Mutational analysis of a minibinder against Xenopus tropicalis GSK3-beta interaction protein

The starting design is a 63-residue minibinder that lays two helices and their connecting loop against a largely helical surface of Xenopus tropicalis GSK3-beta interaction protein. All structures and outcomes here are computed predictions, untested by experiment.

Target sequence: MEVDYNPMDLPVNTVYEDESEFRDLEGTDVKDMCLEAEAIVNDVLFAVGNMFVSKTLPCAVDVAYINVEIKEGTRYCLELTDAGLRVAGYAFDHLAEGLCSQYHETVYSLLDSLSPAYREAFGNALLQRLEALKRDGQS

Starting design: SSELREVIRFIRRFIDFIARIPDLDLIREILEALKDVAEMYPDNEELRRVYRRFRRAFRRAQQ

Predicted complex (target, then binder):
Amino acid sequence: MEVDYNPMDLPVNTVYEDESEFRDLEGTDVKDMCLEAEAIVNDVLFAVGNMFVSKTLPCAVDVAYINVEIKEGTRYCLELTDAGLRVAGYAFDHLAEGLCSQYHETVYSLLDSLSPAYREAFGNALLQRLEALKRDGQS
Amino acid sequence: SSELREVIRFIRRFIDFIARIPDLDLIREILEALKDVAEMYPDNEELRRVYRRFRRAFRRAQQ
């Protein structure tokens, strides 16, 4: 290590590692919030009245927005980031100014907090699918 | 089949919030239907595993 004189801020044992640079890029291609938002919608669409990724608000690697109408009829705009999901507004494609809302780690936790009917809708849909499997297997 | 695989995925998601569902009769109905399906596909080890996991979560929810 000749360069004792030069690289004073050298990450200690990372001279041969590109992991420091890979870590600087962490959360780009691997965590695409726009793609994650589509997967989230597909996962719970059956348990809400309507749900879709916003086409007018940002949809990017670091943030996406999801419009949802719960079965109770109330509409929300949700924000998805690395911090999780939160309510960002009370209408489709609209961000409420100054809204402070709790982040949830999963869409299930958030919908459970907003929609008393969500848990039962999920359970009833699961039961109907199990009963359908029983019929197909018995015929 | 792909239908069975999707149902197994839904069961895993449902297990995550069984403890927060007050309607224990609904959960019991699901468990009984799941048991019947698991008996129809006795060679499916994954299905048997999720059935046992669901049953344990239901028993904990009753405490």

On binder helix 1, V7, F10, I11, F14 and F17 cover a patch that includes target F122, L126, L130 and L133, while R13 pairs with target D43. Loop residues R20 and I21 meet target R119, and helix 2 follows the target from G123 to G137. Each variant is made from, and compared with, the best design so far, called the template. All mutations are in the binder.

1. Our model estimates that I21T+D23H does not change binding. In the loop, threonine keeps isoleucine's contact with target R119, and histidine also reaches R119, where aspartate had no steady partner. The added contact brings no evident net benefit, and the starting design remains the template.

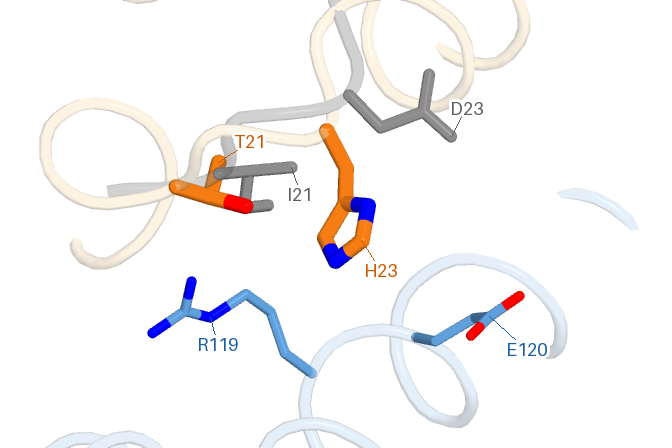
I21T+D23H beside target R119 and E120, with old side chains gray, new ones orange and target residues blue. Only one of the repeated predictions is pictured each time, with dashes for its possible hydrogen bonds; only those that persist from model to model count as bonds in the text.

2. Relative to the template, F10M+D23N+I30T is predicted to favor complex formation. F10 lay against target F46 and R129, whereas the flexible methionine reaches target F122, A125, L126 and R129. N23 gains a hydrogen bond to target E120, and the smaller T30 keeps target L126 but gives up G123 and L127. A better nonpolar fit at position 10 may contribute, although no mutation is isolated. All three are carried forward.

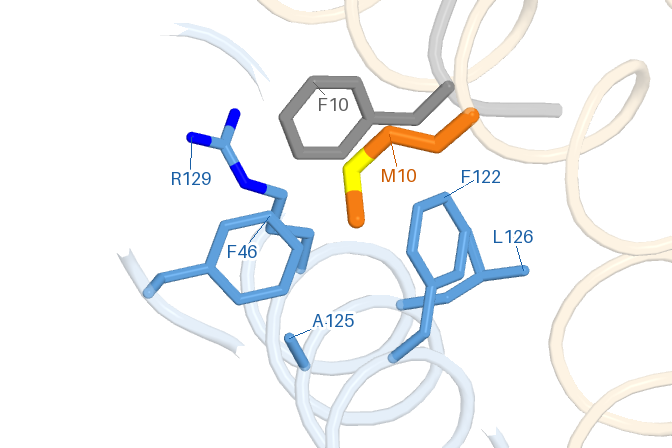
F10M among target F46, F122, A125, L126 and R129.

3. In the F17D+R20K+I21Q variant, predicted recognition of the target is about equal to the template's. D17 abandons phenylalanine's packing and sits near the like-charged target D112. K20 still touches target R119 but loses the salt bridge to D112. New bonds may compensate: Q21 hydrogen-bonds to the backbone of target R119, and binder R13 pairs with target D112. The template stands.

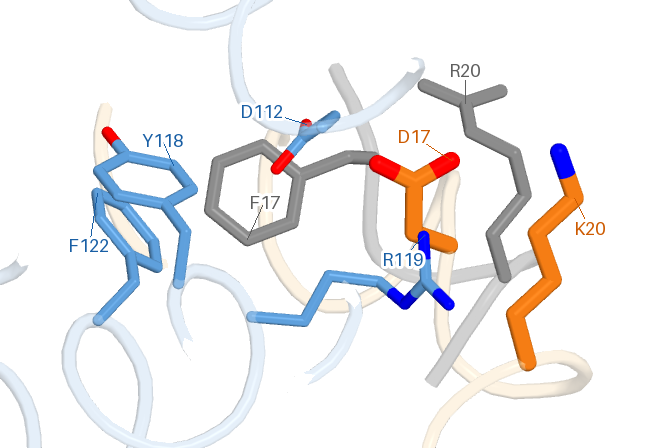
F17D+R20K with target D112, Y118, R119 and F122.

4. With R13F+R20Y+L26I, the binder is expected to hold the target far less firmly. In the template, R13 rests on target Y108 and F122, R20 pairs with target D112, and L26 covers target E120, G123 and N124. Tyrosine cannot supply that salt bridge, but the variant cannot be placed reliably on the target, so the cause is uncertain. None is kept.

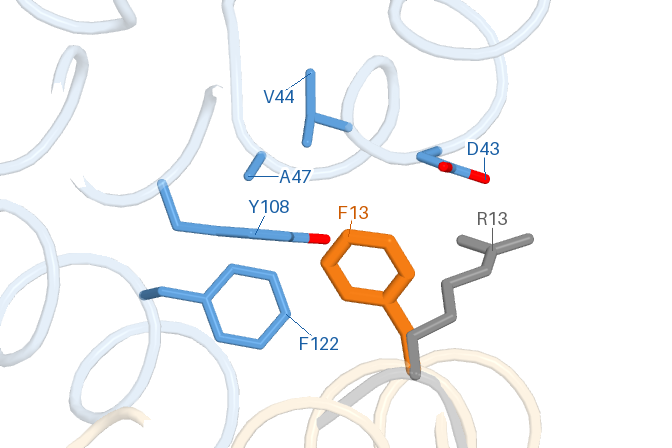
R13F near target D43, Y108 and F122, with the old binder overlaid on the new pose.

5. Our model estimates that V7A leaves binding about the same. On helix 1, valine touched target R129, L130 and L133, while alanine retains only R129. Valine's extra packing therefore appears dispensable. The template is unchanged.

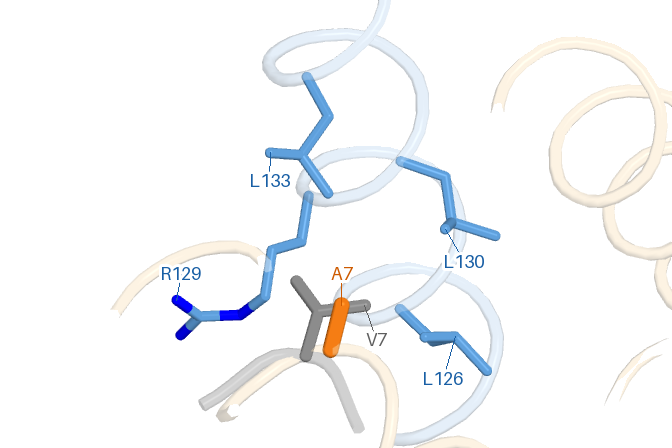
V7A facing target L126, R129, L130 and L133.

6. Relative to the template, R13E+F17M is computed to favor complex formation. Despite its reversed charge, E13 lies against target Y108 and F122 as arginine did, suggesting that the carbon stem is what matters here. M17 keeps phenylalanine's contacts with target Y118, R119 and F122 but no longer meets the acidic D112. These similar contacts do not clearly explain the gain. Both mutations enter the template.

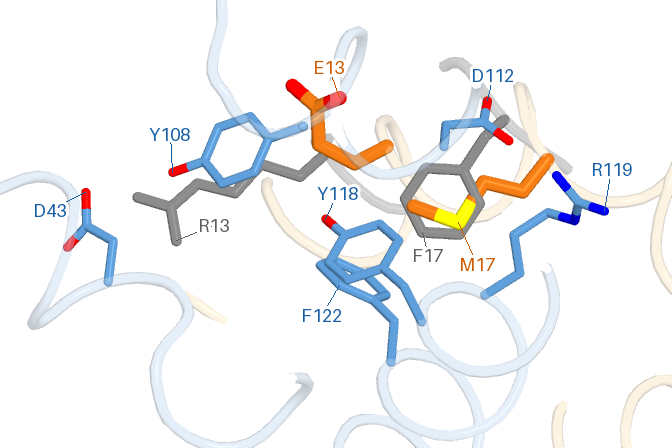
R13E+F17M with target Y108, D112, Y118, R119 and F122.

7. In the E3A+V7A+I11A variant, predicted recognition improves over the template. A3 loses a salt bridge to target R129, A7 only grazes the target leucines, and A11 still meets target L126. Binder E6 now rests against target R129. Smaller side chains may let helix 1 settle more comfortably, though V7A alone made no clear difference earlier. All three are adopted.

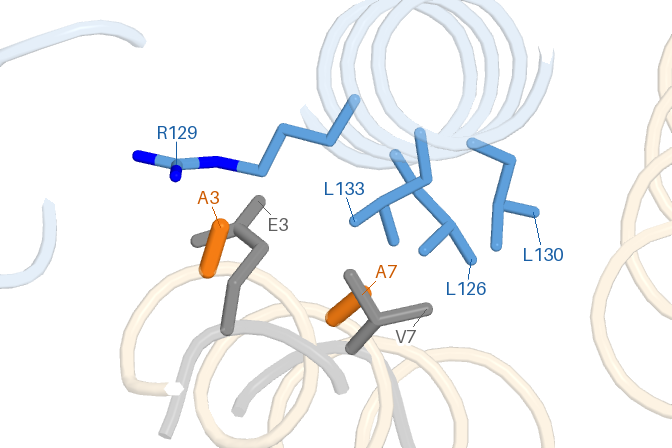
E3A+V7A opposite target L126, R129, L130 and L133.

8. With L4R+M10Y+R20Q, the modelled binder holds the target much less firmly. R4 makes fuller contact with target L133 than leucine did. Y10 hydrogen-bonds to target D43 and R129 but loses methionine's packing against A125 and L126, while Q20 forfeits the salt bridge to target D112. The new polar bonds apparently fail to repay these losses, and the variant is discarded.

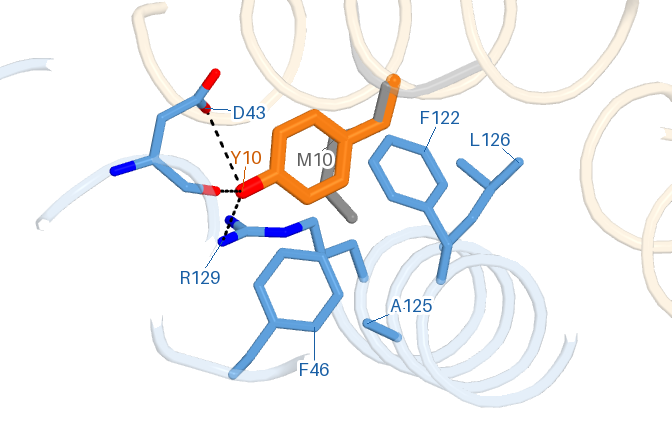
M10Y among target D43, F46, F122, A125, L126 and R129.

9. Our model estimates that E29R has little effect on binding. On helix 2, both glutamate and arginine lean on target L127, a nonpolar contact that seems indifferent to the sign of the charge. The template keeps E29.

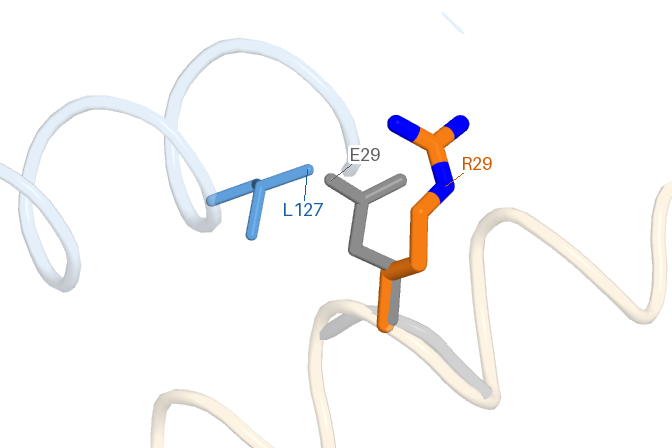
E29R beside target L127.

10. Relative to the template, E29L+D36L is predicted to strongly disfavor complex formation. Position 29 now scarcely reaches target L127. L36 still lies against target K134 but cannot make aspartate's salt bridge. Leaving that lysine unpaired is a plausible cost, although the two mutations are not separated. Neither is retained.

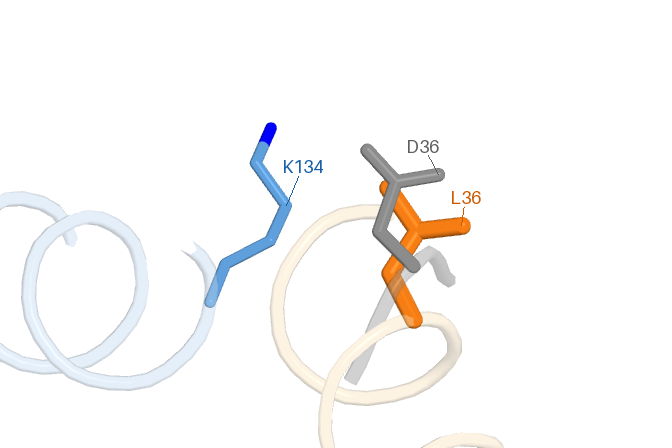
D36L beside target K134.

11. In the R9W+M10I+L34W variant, computed recognition is far poorer than in the template. W9 rests on target Y108, losing arginine's hydrogen bond to it and the salt bridge to target D43. The branched I10 misses target F46 and A125. W34 extends from target L130 to L126, which binder F14 no longer touches, perhaps through crowding. The template stands.

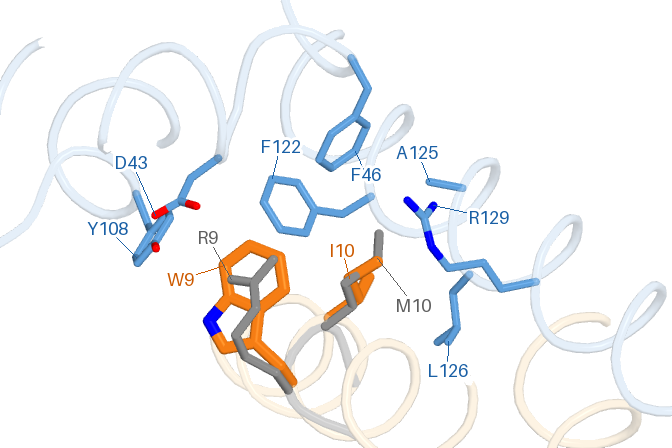
R9W+M10I with target D43, F46, Y108, F122, A125 and L126.

12. With A7I, the binder is predicted to hold the target about as firmly. Isoleucine replaces alanine's glancing contacts with packing against target R129, L130 and L133. Binder R9 meanwhile loses its salt bridge to target D43, possibly offsetting any gain. A7 stays.

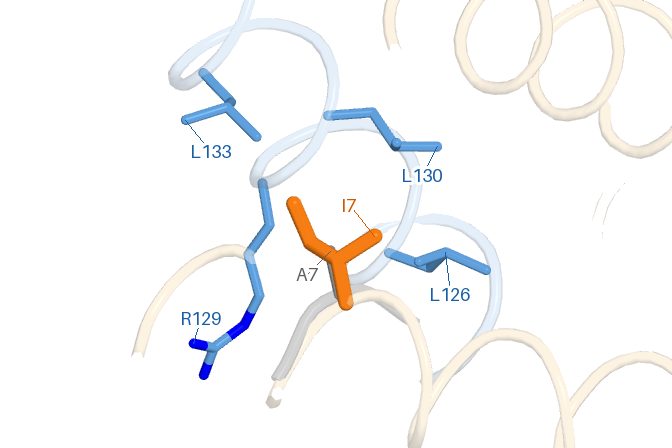
A7I facing target L126, R129, L130 and L133.

13. Our model estimates that E29W+D36Q diminishes binding. W29 maintains the contact with target L127, while Q36 trades the salt bridge to target K134 for a hydrogen bond. Binder R9 also loses its bonds to target D43 and Y108. As in variant 10, the charge of D36 may matter, but position 29 again changes with it. Neither is kept.

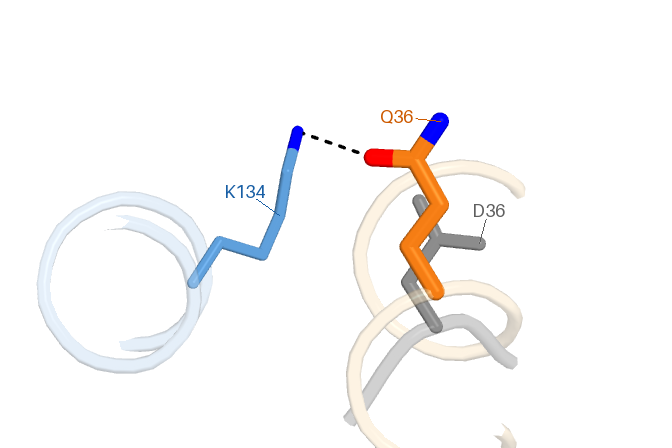
D36Q beside target K134.

14. Relative to the template, L26H is predicted to leave complex formation essentially unaffected. Early in helix 2, leucine covered target G123 and N124. Histidine leaves G123 but hydrogen-bonds to N124, apparently an even exchange. The template keeps L26.

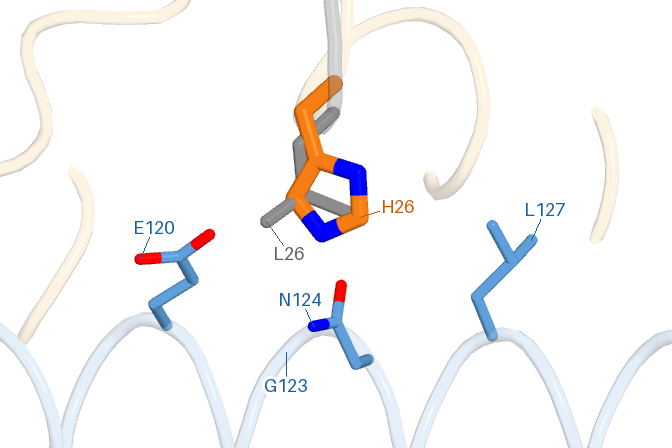
L26H near target E120, G123, N124 and L127.

15. In the L4I+I21D+V37W variant, predicted recognition is much poorer than in the template. Position 4 shifts from target L133 to S139. D21 adds a salt bridge to target R119 but approaches the like-charged E120. W37 keeps valine's partners, target L130 and L133, adds K134 and S139, and hydrogen-bonds to the L130 backbone. Repulsion or excess bulk may outweigh these additions. The variant is discarded.

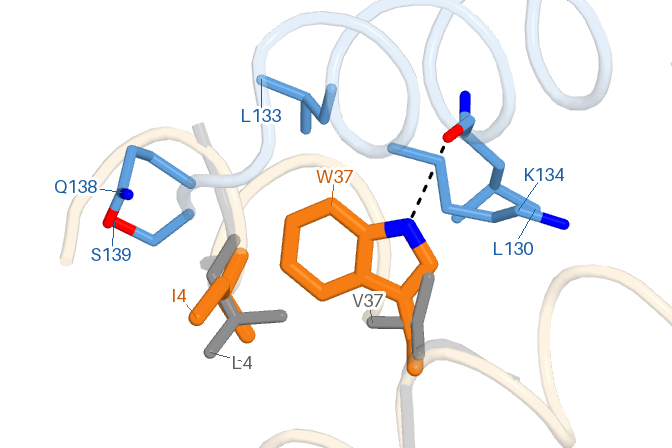
L4I+V37W near target L130, L133, K134 and S139, with the old binder overlaid on the new pose.

16. With M40L, the modelled binder holds the target about as firmly as before. Both side chains cover target K134 and G137 from the far end of helix 2, so either seems adequate. M40 stays.

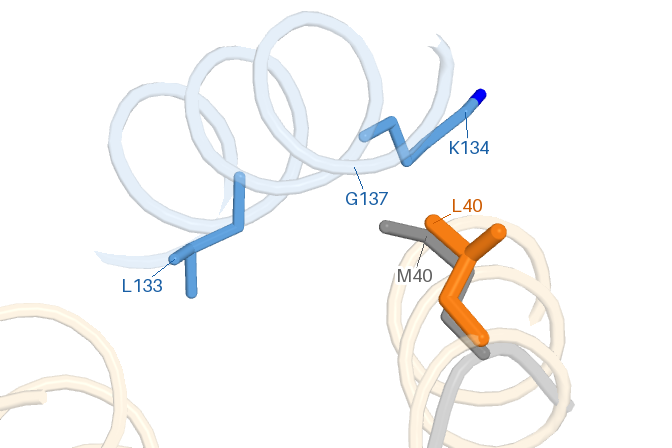
M40L with target L133, K134 and G137.

17. Our model estimates that E13L boosts binding. Leucine meets the same target residues as glutamate, Y108 and F122. This single mutation probably helps because a nonpolar side chain suits those aromatic rings and avoids the cost of partly burying a charge. L13 joins the template.

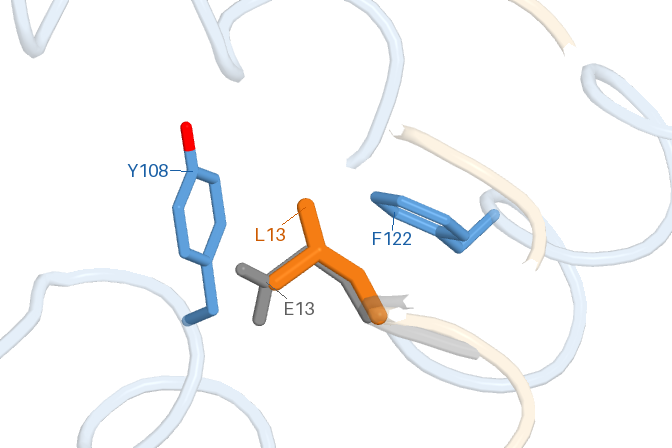
E13L against target Y108 and F122.

18. Relative to the template, M10W+M17R+L26T is computed to strongly disfavor complex formation. Like the earlier aromatic residues at this position, W10 meets target F46 and misses A125 and L126. R17 pairs with target D112 but leaves Y118 and R119, and T26 has no steady partner in place of target E120, G123 and N124. Lost packing probably outweighs the new salt bridge. None is adopted.

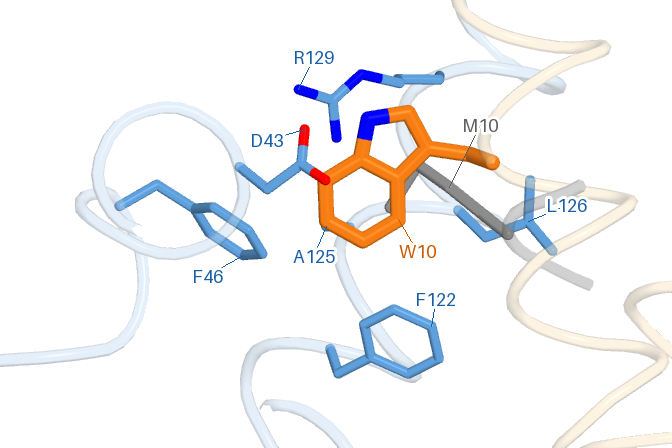
M10W among target F46, F122, A125, L126 and R129.

19. In the R20Q+N23K variant, predicted recognition is far poorer than in the template. Q20 hydrogen-bonds to target R119 but loses arginine's salt bridge to D112. K23 pairs with target E120, which asparagine only brushed. Variant 8 shares R20Q, pointing to the value of R20, although that mutation is never tested alone. The template is retained.

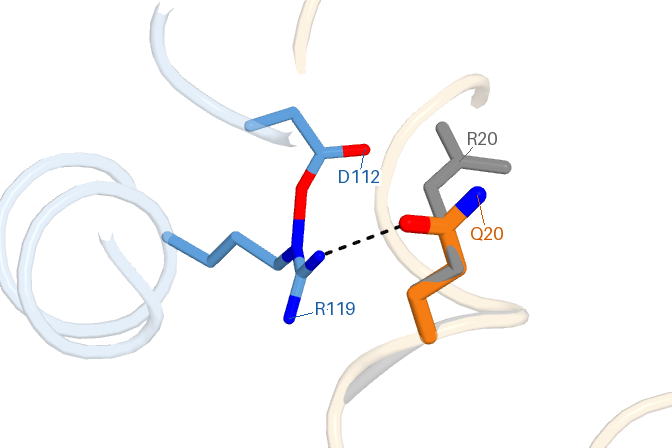
R20Q near target D112 and R119, with the old binder overlaid on the new pose.

The best design is variant 17, which carries E3A+V7A+F10M+I11A+R13L+F17M+D23N+I30T relative to the start. It is predicted to bind far better than the starting design, and its interface is modelled with confidence.

Final design: SSALREAIRMARLFIDMIARIPNLDLIRETLEALKDVAEMYPDNEELRRVYRRFRRAFRRAQQ

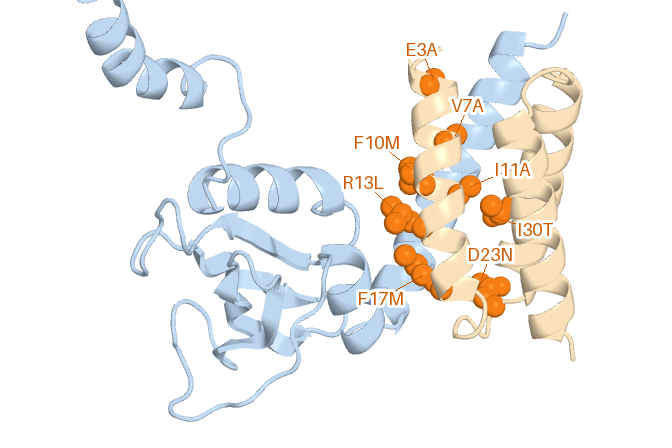
The final complex, with the target pale blue, the binder pale orange and side chains that differ from the start as orange spheres.

The predictions favor a nonpolar face on helix 1, with M10, L13, F14 and M17 gathered around target F122 and its neighbors. Leucine at position 13 has the most direct support, and flexible methionine appears to suit position 10. Alanines at 3, 7 and 11 are favored as a group. Helix 2 continues the packing through L26, T30, A33, L34, V37 and M40, covering target G123, L126, L130, L133 and K134.

Around this core, the predictions favor keeping complementary charges: binder R9 with target D43, binder R20 with target D112, and binder D36 with target K134. Positions 7, 26, 29 and 40 tolerate some substitution. The predictions argue against uncharged residues at 9, 20 or 36, aromatic residues or isoleucine at 10, and tryptophan at 34 or 37, although each of these cautions is inferred from variants with several mutations.